Target, the copper chaperone PCu(A)C from an Acetobacteraceae bacterium: MRWAAAGFLAASVAAVPAAAEGAIDVSRAWTPAVGQARVDAPIYMTVTNHGDAPDSLVRVRCPADLADATEKHATDRGEGGTAMREVKSLAVPAGGTVTLAPDGSHLMLLNVREPLREGQTFRCSLVFQKAGTIPVEVRVAPGGAKEAP

Starting design, a 93-residue minibinder: DDEAFNFAYMLYQRFGGNVRALRRFLREQGFPELAAAVDPLRRLFRELRRAGVGLHDVAGRQRYYEKYRRRLPPEQARRFRAMRERYLRRRRQ

Here is the predicted structure of the unmutated complex.
Amino acid sequence: MRWAAAGFLAASVAAVPAAAEGAIDVSRAWTPAVGQARVDAPIYMTVTNHGDAPDSLVRVRCPADLADATEKHATDRGEGGTAMREVKSLAVPAGGTVTLAPDGSHLMLLNVREPLREGQTFRCSLVFQKAGTIPVEVRVAPGGAKEAP
Amino acid sequence: DDEAFNFAYMLYQRFGGNVRALRRFLREQGFPELAAAVDPLRRLFRELRRAGVGLHDVAGRQRYYEKYRRRLPPEQARRFRAMRERYLRRRRQ
């Protein structure tokens, strides 16, 4: 008598979905209202990488009539407190979440062309090195807000 | 005016309040006279940082605008505005 149960051992290559294919989720994107044109405005959000490989946000494209440019800023300690620094990319570790928030890293709209009023929305495209382009709806929160509406 | 002030404070924040690094950046960007103008603003910007005034806090920055005007002569403010225009133009590409 022999037991030769060829276990379904599952080399289950069930090729888990590649990290780069839709692995990035962007949620709760917002900016506080600004009452005048020709100022800079931050954009905050939550970026989650559900994949098993790291990714990076490498470009942000917002409507050309919204602002002159967009920058990505990281934060460090500096003289007298937290500093910010323009960066070429923002890393999102495999399986990780990066929160862009008022006290942390963020995106910056440079030279907003018209006031941003509470309740408005606008659309930006976030370009990730692996995941590609992800459209993101940004909501304008009350002025002075510290968290998403 | 407000644009020049906001831009100068943004640059100060970018370098974490390291005035030496900010002055070097201004020289490298072709604004050596602005590198000299940074010193009058250093104490004011440190005061803003210690007060927790961030880049999104327009009202908070406005409370310091008169101190800014006293520390930066109008000609230097115009040069910061000119630098801001060149900075934005380079980034539109």

The site lies across the target's strands and neighbouring loops. The strands present nonpolar side chains (Pro42, Met84, Met108, Leu110) and acidic ones (Asp68, Glu71, Glu86), while the loops contribute Gln36, Arg38, Val39, Asp40 and Asn111. The helical binder meets this surface mainly through helix 1, helix 5 and the loop carrying its Leu55 and His56. Every structure and outcome here is computed, and none is measured. Each candidate is compared with the baseline, the best design up to that point, and changes always refer to binder residues.

Probably, p.His56Phe leaves the binder holding the target more tightly. His56, in the loop after helix 3, rests only against the target's Pro42. Phenylalanine keeps that contact and also lies against Asp40, Ala41, His106 and Met108. A larger ring with no polar nitrogens to satisfy seems a better match for this partly nonpolar patch, where it can bury more surface. The change is carried into the baseline.

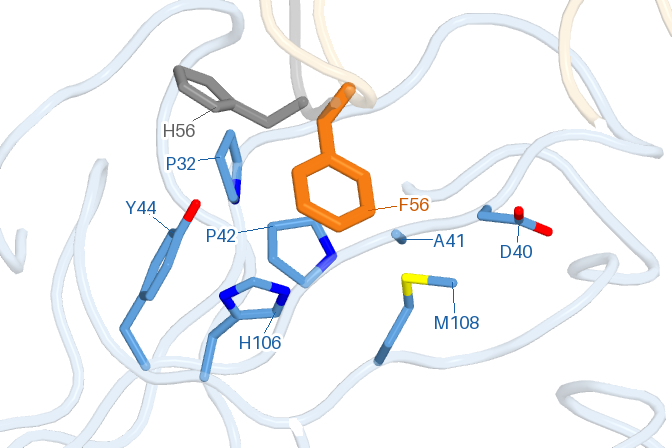
The p.His56Phe change among target residues including Pro42, His106 and Met108, with the old side chain gray, the new one orange and the target's residues blue. These views use one predicted model apiece and draw its polar contacts as dashes; the text follows the consensus of the predictions, so the two can differ.

The next candidate, p.Arg49His, is predicted to bind about as strongly as the baseline. From helix 3, Arg49 hydrogen-bonds to the target backbone at Gly80 and Thr82, whereas the shorter histidine finds no lasting partner. Meanwhile the binder's terminal Gln93 picks up hydrogen bonds to the target backbone at Cys62 and Ala67 and settles against Ala69. Either the arginine's bonds are worth little or these distant gains offset their loss. The baseline keeps Arg49.

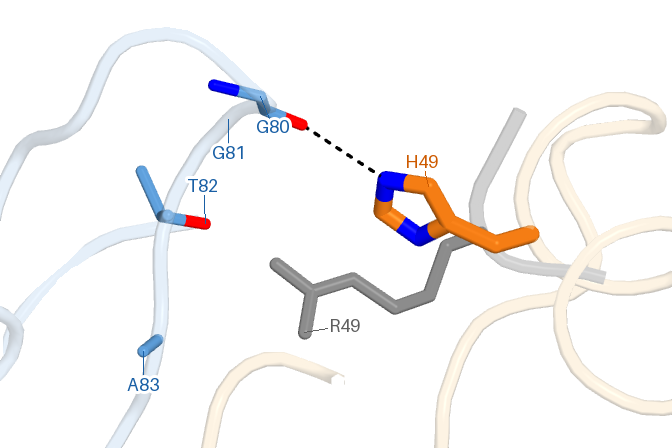
The p.Arg49His change beside the target's Gly80, Gly81, Thr82 and Ala83.

Predicted affinity following p.Arg84Glu turns out far lower. In the baseline, Arg84 of helix 5 lies against the target's Asn111 and hydrogen-bonds to it. With glutamate, the binder has no reliably modelled position on the target, so there are no new contacts to read. The change shortens the side chain, removes its hydrogen-bond donors and brings a negative charge to a site rich in acids, any of which could contribute. Arg84 stays.

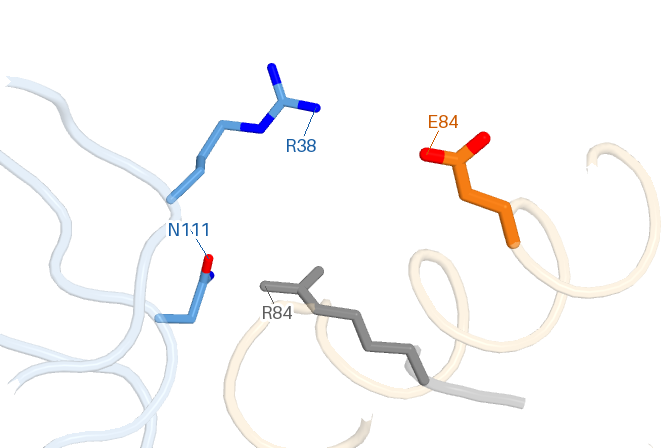
The p.Arg84Glu variant laid onto the earlier design's pose, near the target's Arg38 and Asn111.

If the binder takes on p.Gly16Leu, its engagement with the target is expected to be impaired. Gly16, in the loop after helix 1, only grazes the target's Ala83, and leucine packs against that residue. The added contact does not explain the decline. One possibility is that the loop needs a backbone shape that glycine adopts easily and leucine does not. The change is dropped.

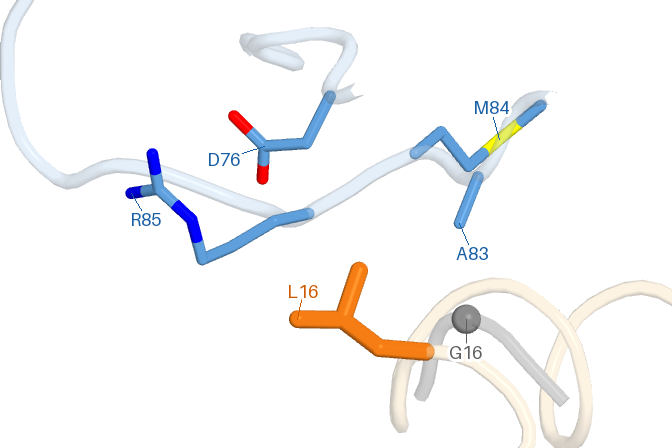
The p.Gly16Leu change near the target's Asp76, Ala83, Met84 and Arg85.

With p.Arg92Asn installed, the design is predicted to be an inferior binder. Near the end of helix 5, Arg92 lies along the target's Asp68 and forms a salt bridge with it. Asparagine, short and neutral, merely brushes Asp68 and Arg113. Losing the charge pair, the packing or both is the likely cost, and the baseline stands.

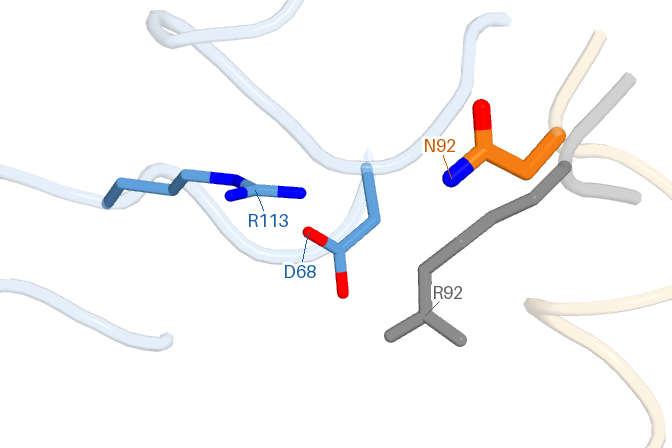
The p.Arg92Asn change beside the target's Asp68 and Arg113.

After p.Arg92Phe, the binder is modelled as binding more loosely. Phenylalanine still packs against the target's Asp68, but cannot replace the salt bridge. Taken with the asparagine result, this suggests that bulk is not enough at position 92 and that the positive charge facing Asp68 is what counts. Arg92 is retained.

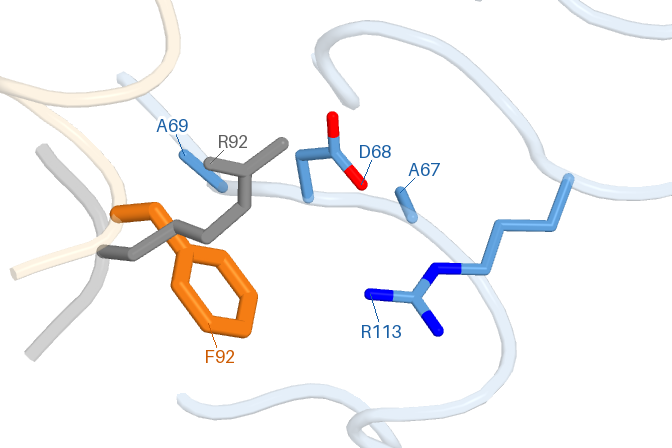
The p.Arg92Phe change near the target's Ala67, Asp68, Ala69 and Arg113.

Probably, p.Gln62Arg tightens the binder's hold on the target. Gln62, on helix 4, has no persistent contact across the interface. Arginine reaches farther and hydrogen-bonds to the target's Gln36, whose exposed amide suits a long, flexible donor. That new link at the edge of the site plausibly accounts for the gain. The baseline now carries p.His56Phe+p.Gln62Arg.

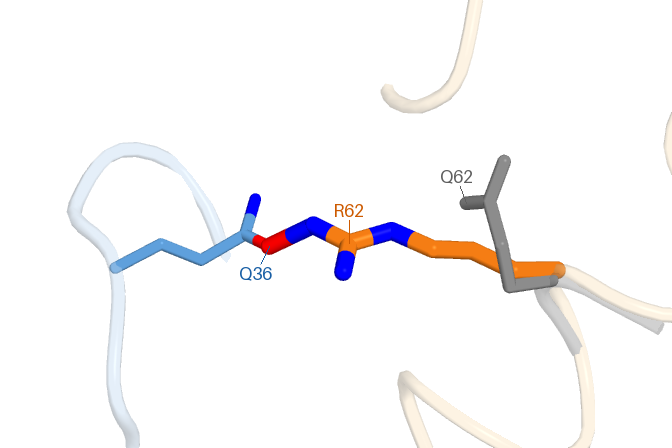
The p.Gln62Arg change beside the target's Gln36.

The candidate with p.Arg91Met is predicted to bind far more weakly than the baseline. Arg91 of helix 5 forms salt bridges with the target's Glu71 and Glu86. Methionine offers a long, flexible chain without the charge, and no dependable binding arrangement emerges for it. The inference is that these neighbouring acids need a positive partner, and that the pairing helps anchor the whole binder. Arg91 stays.

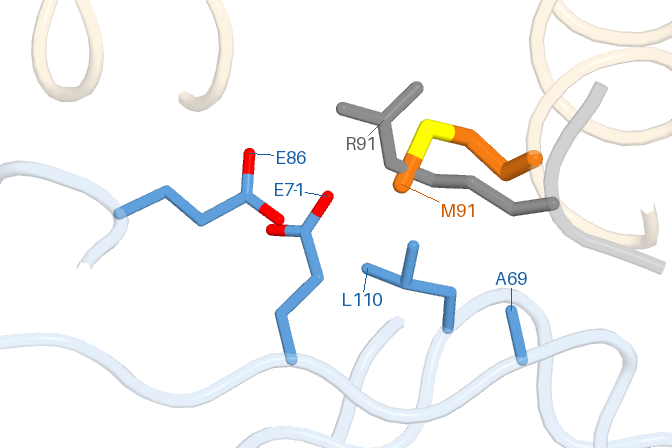
The p.Arg91Met change near the target's Ala69, Glu71, Glu86 and Leu110.

Computed affinity following p.Asn6Gln turns out far higher. Asn6, on helix 1, hydrogen-bonds to the target's Asp40. Glutamine carries the same amide one carbon farther out, bonds to the backbone of Asp40 and packs against that residue too. Elsewhere, the binder's Glu3 gains contact with the target's Val39, and its Arg84 gains a salt bridge with Asp40. In exchange, the binder's Val58 leaves Val39 and its Arg62 loses the bond to Gln36. The extra reach appears to seat the binder better along this target loop, so the benefit may be spread over several residues. The change joins the baseline.

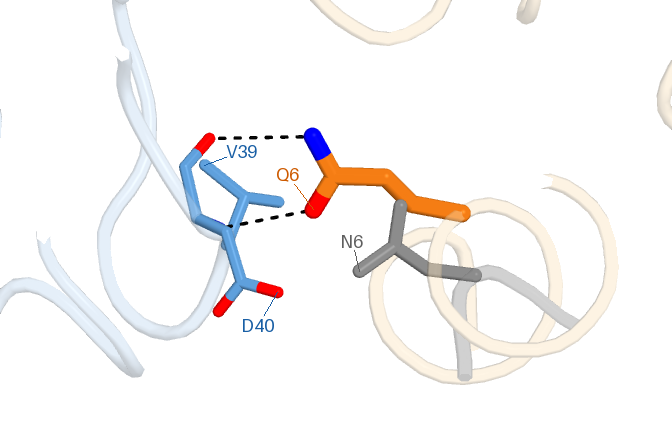
The p.Asn6Gln change beside the target's Val39 and Asp40.

If the binder takes on p.Arg61Leu, its predicted engagement with the target is impaired. Arg61, on helix 4, makes only glancing contact with the target's Val39, and leucine makes no stable contact at all. The binder's Val58 returns to Val39 and its Arg62 to Gln36, yet the candidate still falls behind. The contacts offer no clear explanation, and the baseline keeps Arg61.

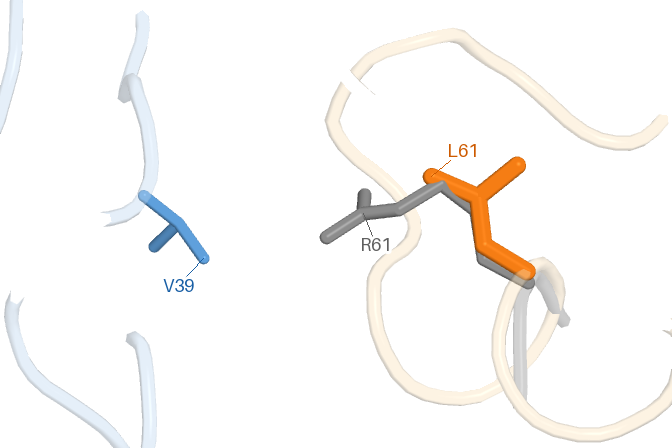
The p.Arg61Leu change near the target's Val39.

With p.Tyr87Arg installed, the design is expected to be a far inferior binder. Tyr87 of helix 5 both packs against the target's Glu71 and hydrogen-bonds to it. Arginine might seem a natural partner for that acid, but this candidate cannot be placed on the target with confidence. Glu71 already pairs with the binder's Arg14 and Arg91, so another positive charge may crowd them while giving up the firm packing of a ring. Tyr87 is retained.

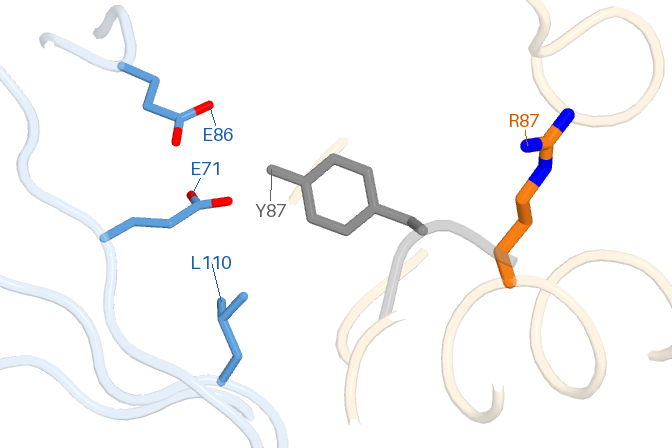
The p.Tyr87Arg variant laid onto the earlier design's pose, near the target's Glu71, Glu86 and Leu110.

After p.Gln6Arg, the binder is predicted to bind far more loosely. Glutamine's backbone hydrogen bond and packing at the target's Asp40 give way to a bond with the backbone of Arg38 and packing on Val39. The start of helix 1 also loses its grip: the binder's Asp2 no longer bonds to Gln36, and its Glu3 no longer packs on Arg38 or Val39. With asparagine apparently too short and arginine too long or wrongly charged, position 6 seems to demand a close fit. Gln6 stays.

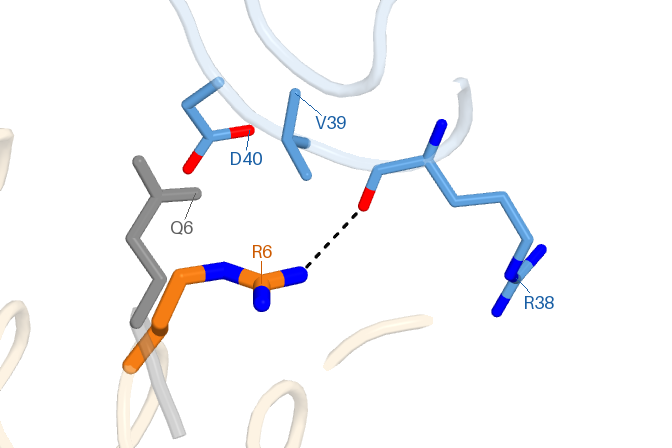
The p.Gln6Arg change beside the target's Arg38, Val39 and Asp40.

Probably, p.Asp2Leu loosens the binder's hold on the target. Asp2, at the start of helix 1, hydrogen-bonds to the target's Gln36, while leucine can only lean against it. Nonpolar contact seems a poor substitute for a hydrogen bond to this exposed amide. The change is not kept.

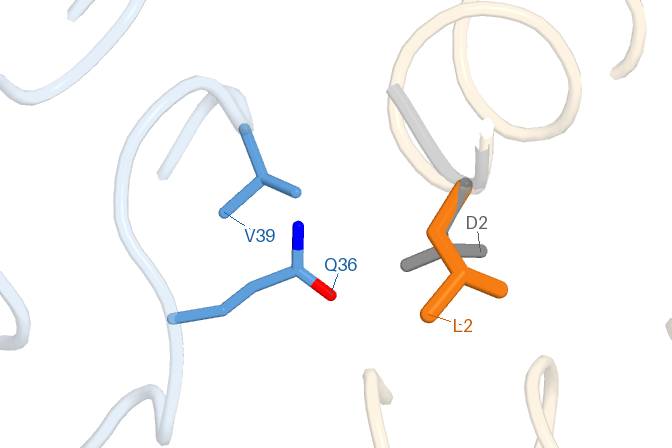
The p.Asp2Leu change near the target's Gln36 and Val39.

The candidate with p.Arg49Lys is predicted to bind about as strongly as the baseline. Lysine preserves both the positive charge and arginine's hydrogen bond to the target backbone at Thr82. Since histidine was also tolerated without that bond, position 49 looks permissive. With nothing gained, Arg49 remains.

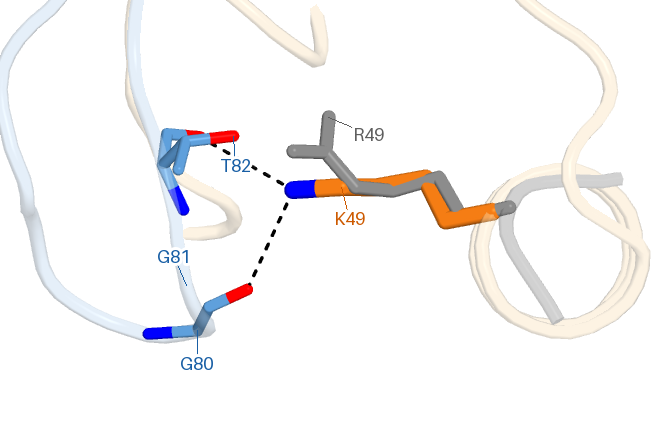
The p.Arg49Lys change beside the target's Gly80, Gly81 and Thr82.

Modelled affinity following p.Leu55Asn turns out far lower. Leu55, next to Phe56 in the binder's loop, packs against the target's Met84. Asparagine still touches Met84, and the binder's Gln6 and Arg84 even gain packing on the target's Val39 and Asn111, respectively. The contacts alone therefore do not explain the drop. A likely cause is chemical: a polar amide pressed against methionine gives up water without finding a good hydrogen-bond partner. Leu55 stays.

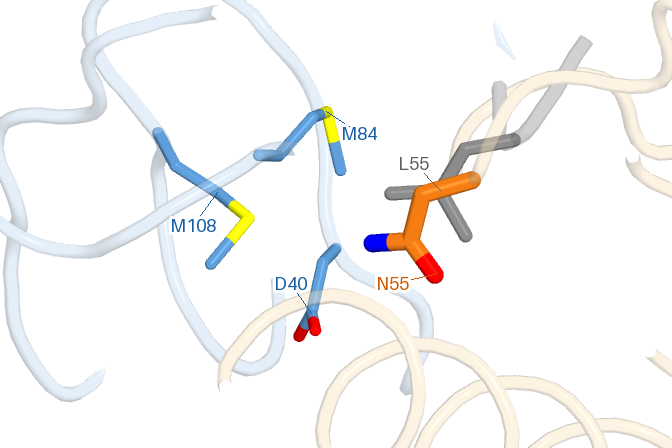
The p.Leu55Asn change near the target's Asp40, Met84 and Met108.

The best design overall carries p.Asn6Gln+p.His56Phe+p.Gln62Arg. It is predicted to bind far better than the starting design, with a confidently modelled interface.

Final design: DDEAFQFAYMLYQRFGGNVRALRRFLREQGFPELAAAVDPLRRLFRELRRAGVGLFDVAGRRRYYEKYRRRLPPEQARRFRAMRERYLRRRRQ

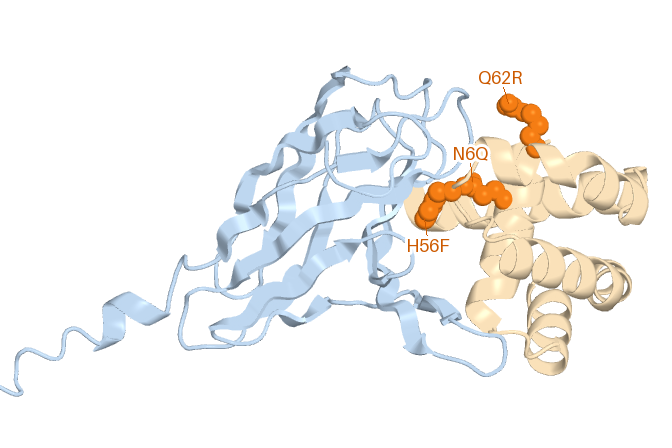
The whole final complex, with the target pale blue, the binder pale orange and the side chains that differ from the start as orange spheres.

For this target, the predictions favor nonpolar side chains on the nonpolar part of the strands: leucine at binder position 55 against Met84, and phenylalanine at 56 across Pro42, His106 and Met108. The binder's Met10 and Leu88 add packing on Met108 and Leu110, though neither is varied here. On helix 5, they favor arginine at 91 for the target's Glu71 and Glu86, at 92 for Asp68, and at 84 for Asp40 and Asn111, along with tyrosine at 87 against Glu71.

Along the target loop from Gln36 to Asp40, the predictions favor well-fitted hydrogen bonds, from glutamine at binder position 6 and aspartate at 2. Arginine at 62 helps when introduced, although its bond to Gln36 is absent from the final design. Position 49 accepts arginine, lysine or histidine, while Gly16 and Arg61 fare better than leucine despite touching the target so little.

The predictions argue against removing or reversing the positive charges at 84, 91 and 92, putting a polar amide at 55, or trading the hydrogen bond at 2 for nonpolar contact. They also argue against adding arginine simply because an acid is nearby: at positions 6 and 87, a neutral side chain that both packs and hydrogen-bonds does far better.